The target is UPF0225 protein EBO15_14310 from Actinomadura harenae.

Target sequence: MAERGAEGCPCGLGAAYRDCCGRFHRGEAAAGTAELLMRSRYSAFVKLDAGYLLRSWHPATRPEGLEFEPGLRWEGLEIVRTVDGAVGDTRGVVEFRARYVQDGEPGELHEVSRFVRHDDAWVYVSGRIQA

Starting nanobody, numbered sequentially along the chain: QVQLQESGGGLVQAGGSLRLSCAASGTTFRNYEMGWYRQAPGKQREWVAGIMFFGLLTYADFVKGRFTISRDNAKNTVFLQMNSLKPEDTAVYYCNRLDTWDDIEADPWGKGTQVTVSS

Predicted complex (target, then binder):
């Protein structure tokens, strides 16, 4: 696992991790939009933060627990588009591309993810791979 | 449509190991969240383990530490390595997709593969 200093947040917004998605991961703030929640979850995948992933998951679709697939490394995130999910909305959709390397082979996850507000927080519900 | 074939079951002594396979045609497993389920006679089918988007692996508490789910993208195959088997693990094991946005009903179940653990 690569060591990371105070470099930019994995989510791609340009701020340092501690001042960006780290705030959400440490529980100091909540993501205010579906896009920001998606970015924070991407960063949690990079940081292998299972706890954050579980608590930002809708209870109806949340797994009991999770582990990370060995040999998988995330290389970048691009938000393609969003539908709703702004401050004040109750539902949101985020389409994104996430680049990865699995056991030395590059690949890309192209997904449309659905988010809702649940107990006054944005949570992930489910996703669908795009061709 | 996705077609799934489970294999690798058999009779094994308690404490033994088996490796189940789930081969797919019509899709790539990387594109779907996949799971293993089991059903013992007279019981409801229950979830066992899953491999999700972003490479997340999930396990039911009753198998944690004993079972490992994995995949081989080149062979388009998902595996369930079952170690430290107990008689209560006796069941027919199935693989299937987990959830998707457009699934109102689950995909059809395959025939499954029988696992029998004797004491």

All structures and outcomes here are predictions, with no binding measurements behind them.

## Design 1

How does L56H/Y59R, in the binder's CDR2, compare with the starting design?

It scores below the start, which remains the working design. Binder L56 originally nestles among target F45, L53, W57, L66 and F68, while binder Y59 rests on target E67. The variant cannot be placed reliably. Polar histidine may suit that greasy patch poorly, but the two edits cannot be separated.

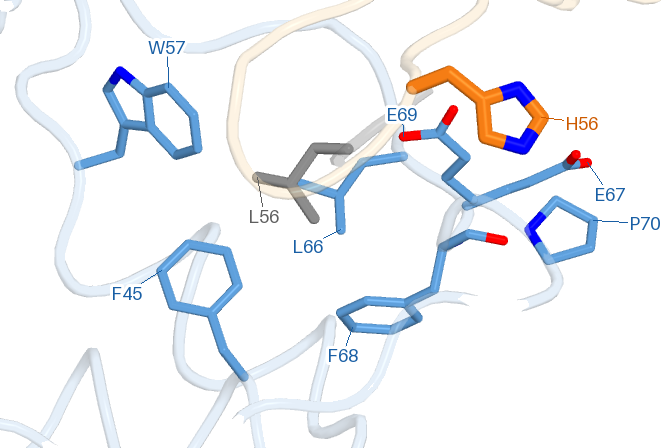
L56H overlaid on the earlier pose, with the old side chain gray, the new one orange and target residues, including F45, W57 and L66, blue. These views use one predicted model apiece and draw its polar contacts as dashes; the text follows the consensus of the predictions, so the two can differ.

## Design 2

What does F53S do in CDR2?

It brings a large predicted gain and becomes the working design. The phenylalanine lies against target E111, G127 and I129; serine touches target L109 and I129 and hydrogen-bonds to E111. A small hydroxyl group is probably a better neighbor for that carboxylate than a bulky ring.

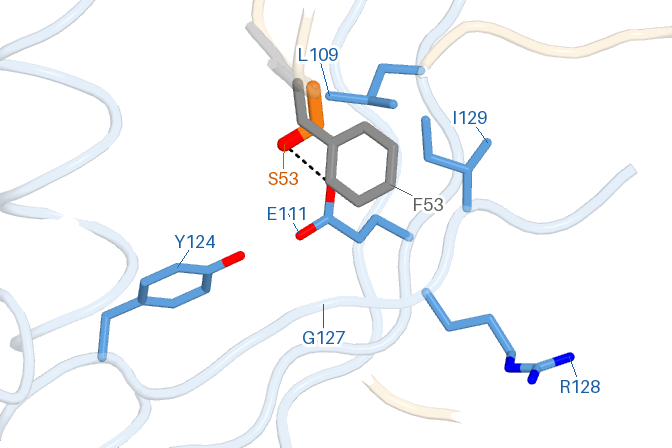
F53S beside target L109, E111 and I129.

## Design 3

How does Y32L/F54V/G55L fare?

The calculation strongly disfavors it. In the working design, binder F54 fills a pocket of target M38, Y42, F45, W74, F96 and L109, binder G55 bonds backbone to backbone with target E69, and binder Y32 grazes target I129. No dependable pose emerges after the edits. Valine may underfill the pocket, or leucine may crowd the glycine's site.

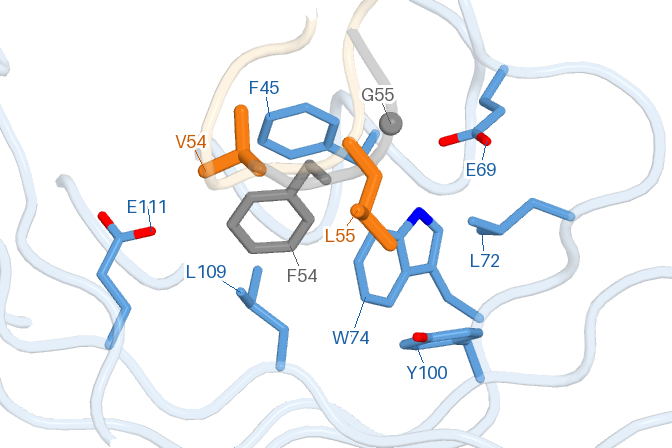
F54V/G55L near target F45, E69 and W74.

## Design 4

Where does Y32R/F54L land?

It scores far below the working design. Binder position 32 still only brushes target I129. Leucine at 54 keeps target F45, W74, F96 and L109 but no longer reaches M38 or Y42. Its branched shape may fit this aromatic pocket less well than a flat ring, though this pair does not isolate the cause.

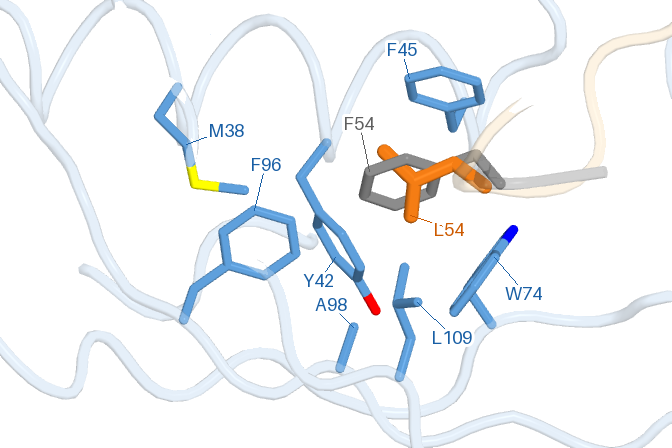
F54L among target M38, Y42, F45 and W74.

## Design 5

What follows from Y59W?

The prediction is about unchanged, and the edit is not kept. Tyrosine only skims target E67 in the working design, whereas tryptophan spreads over target G65, L66 and E67. Covering more of this loop brings no evident benefit.

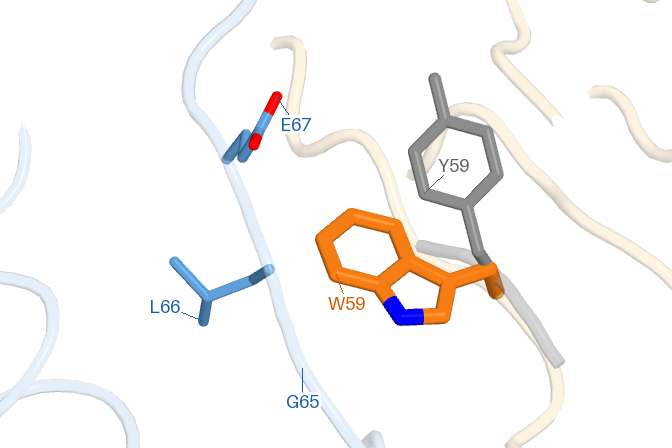
Y59W along target G65, L66 and E67.

## Design 6

How does the calculation treat T100V/W101T in CDR3?

It favors the pair, and both edits join the working design. Beforehand, binder T100 grazes target S126, and binder W101 lies against target V112, R114, G127 and R128. Neither replacement holds a steady contact, so the contacts do not explain the gain, though the tryptophan is evidently dispensable.

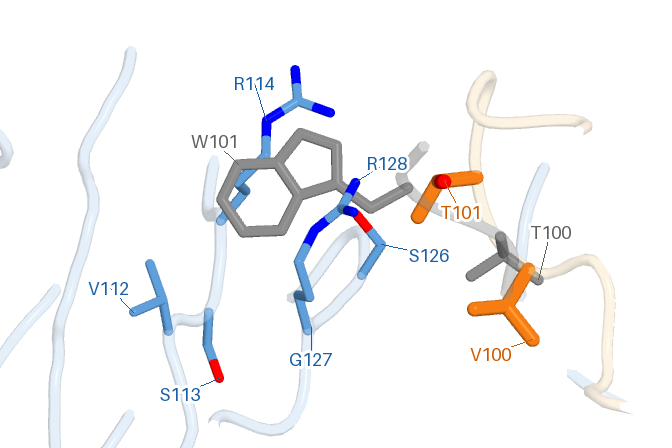
T100V/W101T near target V112, R114, S126 and R128.

## Design 7

What happens with F54L alone?

The result is a large predicted loss. Leucine again touches target F45, W74, F96 and L109 while losing M38 and Y42. This time the loss belongs to a single edit, which suggests that being hydrophobic is not enough in this pocket and that shape matters too.

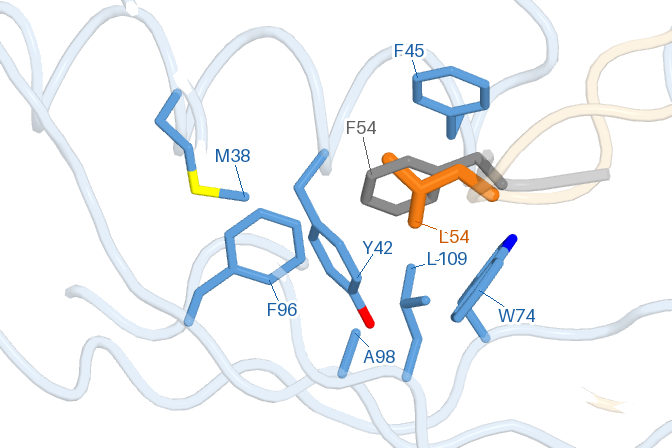
F54L with target M38, Y42, F96 and L109.

## Design 8

What is the effect of L57F on the binder?

The design scores below the working one. The backbone hydrogen bond to target E67 survives, but where leucine leans on both E67 and E69, phenylalanine leans only on E69. A rigid ring may settle less comfortably along this target loop.

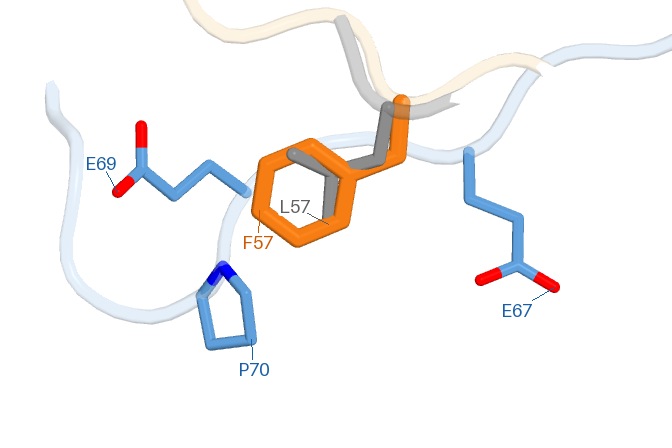
L57F beside target E67, E69 and P70.

## Design 9

And the combination L56I/L57F?

The calculation disfavors it. Isoleucine at binder position 56 retains target F45, W57 and L66 but loses F68. Binder F57 keeps its backbone bond and here touches target E67, E69 and P70. The result echoes L57F alone, so the ring is a plausible cause despite its wider contact.

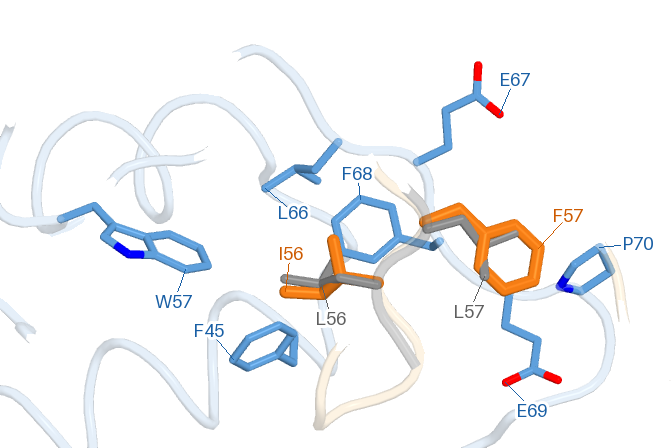
L56I/L57F against target F45, W57 and the stretch from L66 to P70.

## Design 10

What does G55S change?

It scores about level with the working design, and glycine stays. Serine touches and hydrogen-bonds to target E69, replacing glycine's backbone-to-backbone bond, while binder R71 loses its salt bridge to that glutamate. The changes may roughly cancel.

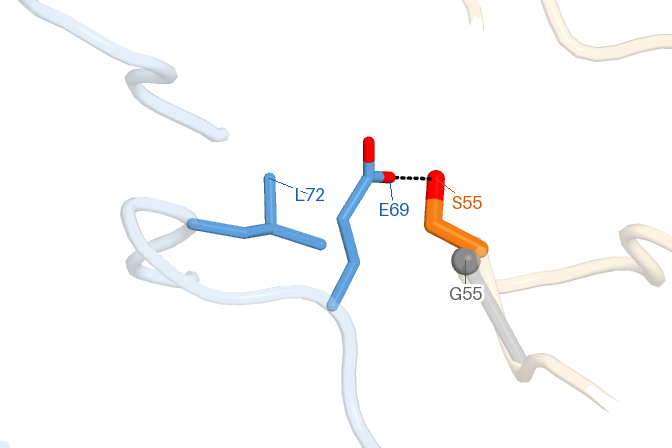
G55S next to target E69 and L72.

## Design 11

How does L56I/T58V/D102G compare?

It gives a predicted gain, and all three edits are carried forward. Binder I56 holds target F45, W57 and L66, giving up F68. Binder V58 rests on target P63, which threonine only grazed, and binder position 102 has no steady contact before or after. Swapping a hydroxyl for a methyl plausibly suits the nonpolar proline ring, but no single edit can take the credit.

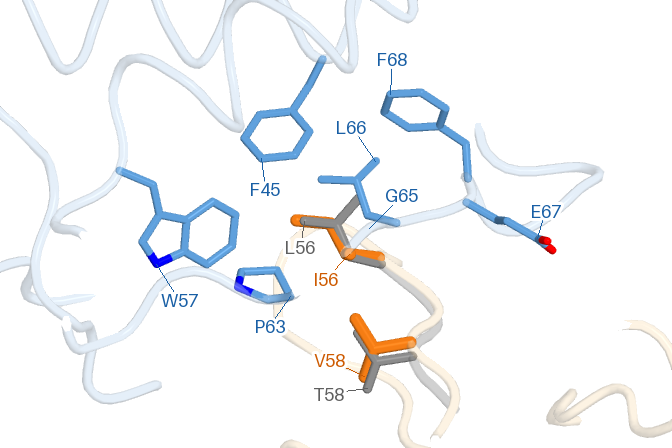
L56I/T58V near target F45, W57, P63 and L66.

## Design 12

What comes of F54M?

There is no clear predicted gain or loss, so phenylalanine stays. Methionine loses target M38 but reaches Y42, F45, W74, F96 and L109. Its flexible, unbranched chain and polarizable sulfur may adapt to the aromatic walls better than leucine does.

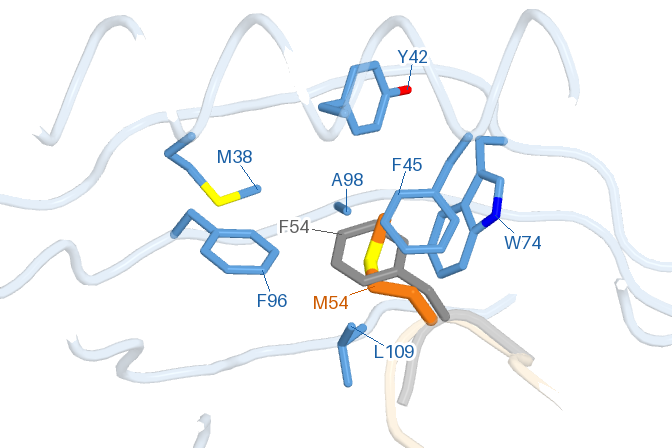
F54M among target Y42, F45, W74 and F96.

## Design 13

Where does N31D/Y32N/F54M stand?

It roughly ties the working design and is not adopted. The binder's two CDR1 positions remain at the fringe, brushing target I129. Methionine now misses both target M38 and Y42, leaving it the same partners leucine had. Those missing contacts alone therefore cannot explain leucine's large predicted loss.

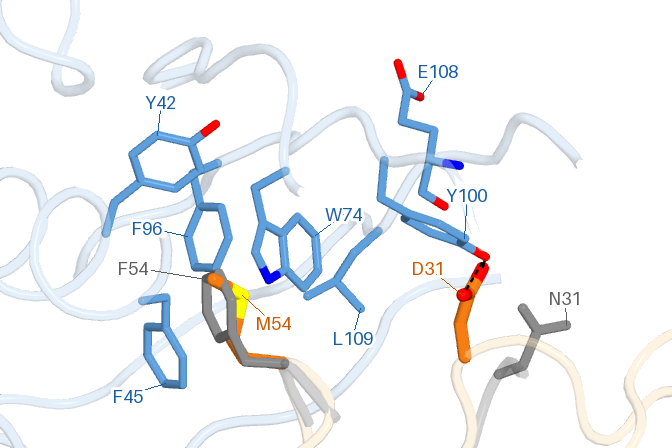
N31D/F54M with target F45, W74, E108 and L109.

## Design 14

How does I51F turn out?

It is disfavored by the calculation. Isoleucine hardly reaches target E69, while phenylalanine presses against it. Meanwhile binder L57 loses target F68, and binder Y59 loses target E67, so the added bulk may disturb how CDR2 lies along the loop.

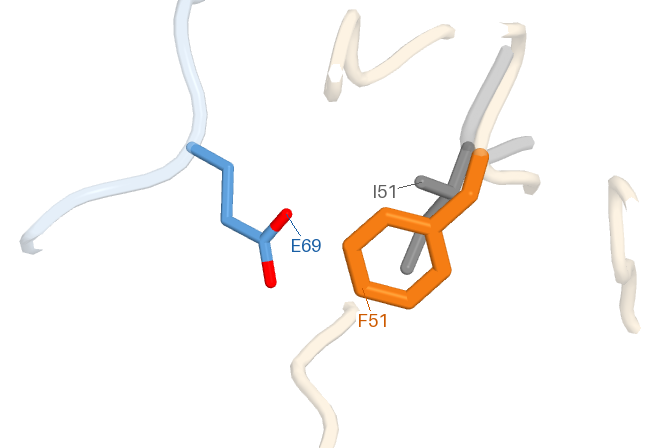
I51F beside target E69.

## Design 15

What does the calculation make of Y59N?

It predicts a loss. The binder's tyrosine rests against target E67, whereas asparagine finds no lasting partner. Since tryptophan was tolerated here, a large ring probably provides reach that a short polar side chain lacks.

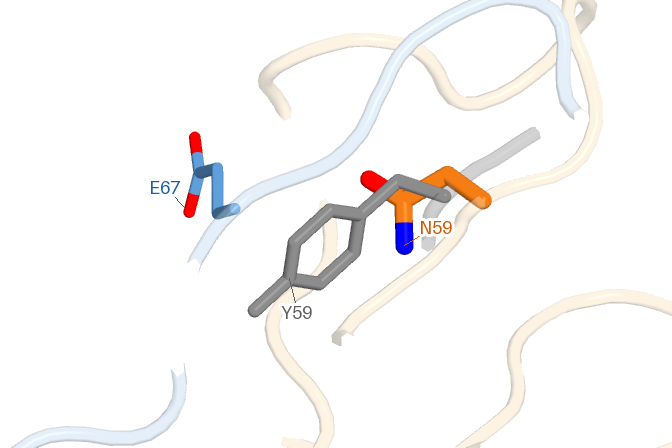
Y59N near target E67.

## Design 16

What results from S53Y?

The design scores below the working one. Serine's hydrogen bond to target E111 gives way to one from tyrosine to target R41, with the ring against target F45, W57, E111 and Y124. As with the original phenylalanine, an aromatic group seems to suit this site less than a small partner for E111.

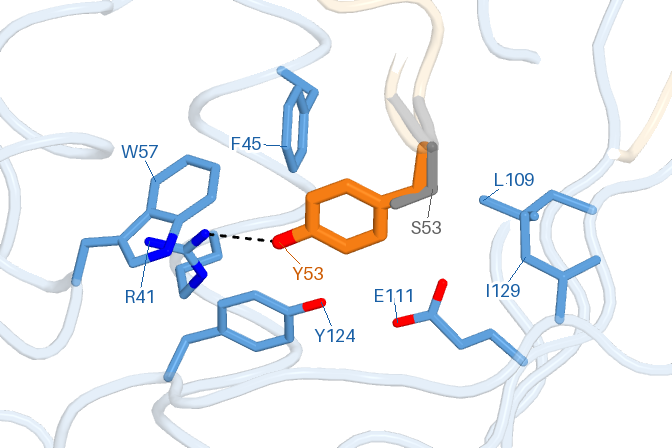
S53Y among target R41, F45, E111 and Y124.

## Design 17

How does F54W perform?

It brings a predicted loss. Tryptophan keeps all of phenylalanine's partners and adds target A98, while binder S53 slips off target L109. The double ring may be too large to fit without displacing its neighbors.

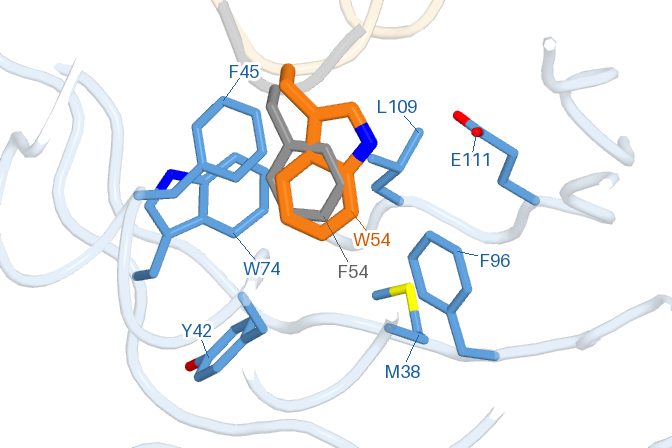
F54W among target M38, Y42, W74 and L109.

## Design 18

What is the outcome of S53T/V58P/Y59L?

It scores far below the working design. The original binder residues engage target E111, P63 and E67, respectively, but the variant has no trustworthy pose to compare. Proline could distort the CDR2 backbone, threonine could crowd its site, and leucine removes a ring; their shares are unknown.

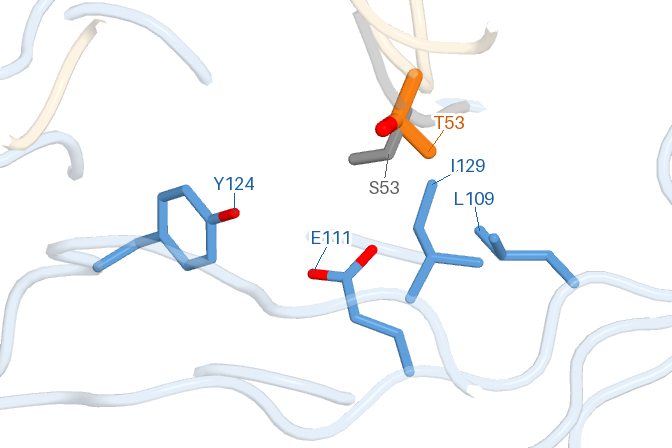
S53T near target L109, E111 and I129.

## What the target wants

The best overall is design 11, which carries F53S/L56I/T58V/T100V/W101T/D102G. It scores far above the start, and its interface is predicted with confidence.

Final sequence: QVQLQESGGGLVQAGGSLRLSCAASGTTFRNYEMGWYRQAPGKQREWVAGIMSFGILVYADFVKGRFTISRDNAKNTVFLQMNSLKPEDTAVYYCNRLDVTGDIEADPWGKGTQVTVSS

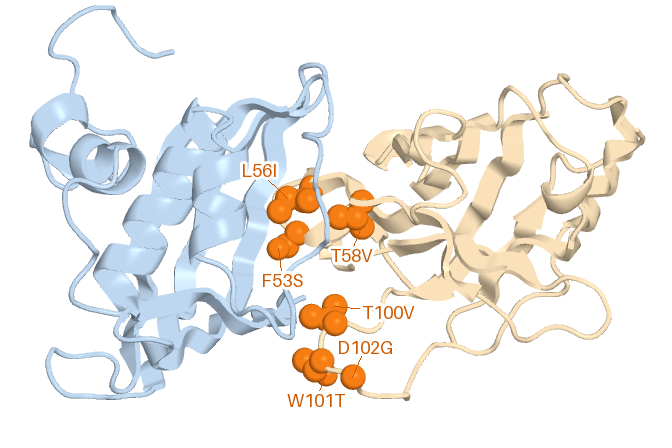
The final complex, with the target pale blue, the binder pale orange and side chains that differ from the start as orange spheres.

The predictions favor an interface carried by CDR2. Binder F54 anchors it in the hydrophobic pocket around target F45, W74 and F96. Methionine is a workable substitute, but tryptophan is disfavored and leucine strongly so. Next to it, the calculation prefers a small serine at 53, hydrogen-bonded to target E111, over either aromatic residue tried.

Along the target loop from P63 to E69, the favored binder makes backbone hydrogen bonds through G55 and L57 and a salt bridge from framework R71 to target E69. It has leucine or isoleucine at 56, valine at 58 against target P63, and tyrosine or tryptophan at 59. CDR3 needs no steady contact, and the CDR1 edits tried at 31 and 32 show no benefit.

The predictions argue against phenylalanine at binder positions 51 and 57 and asparagine at 59. Valine at 54, leucine at 55, histidine at 56 and proline at 58 are also suspect, though seen only alongside other edits. Across these designs, a side chain's fit appears to matter more than how many target residues it touches.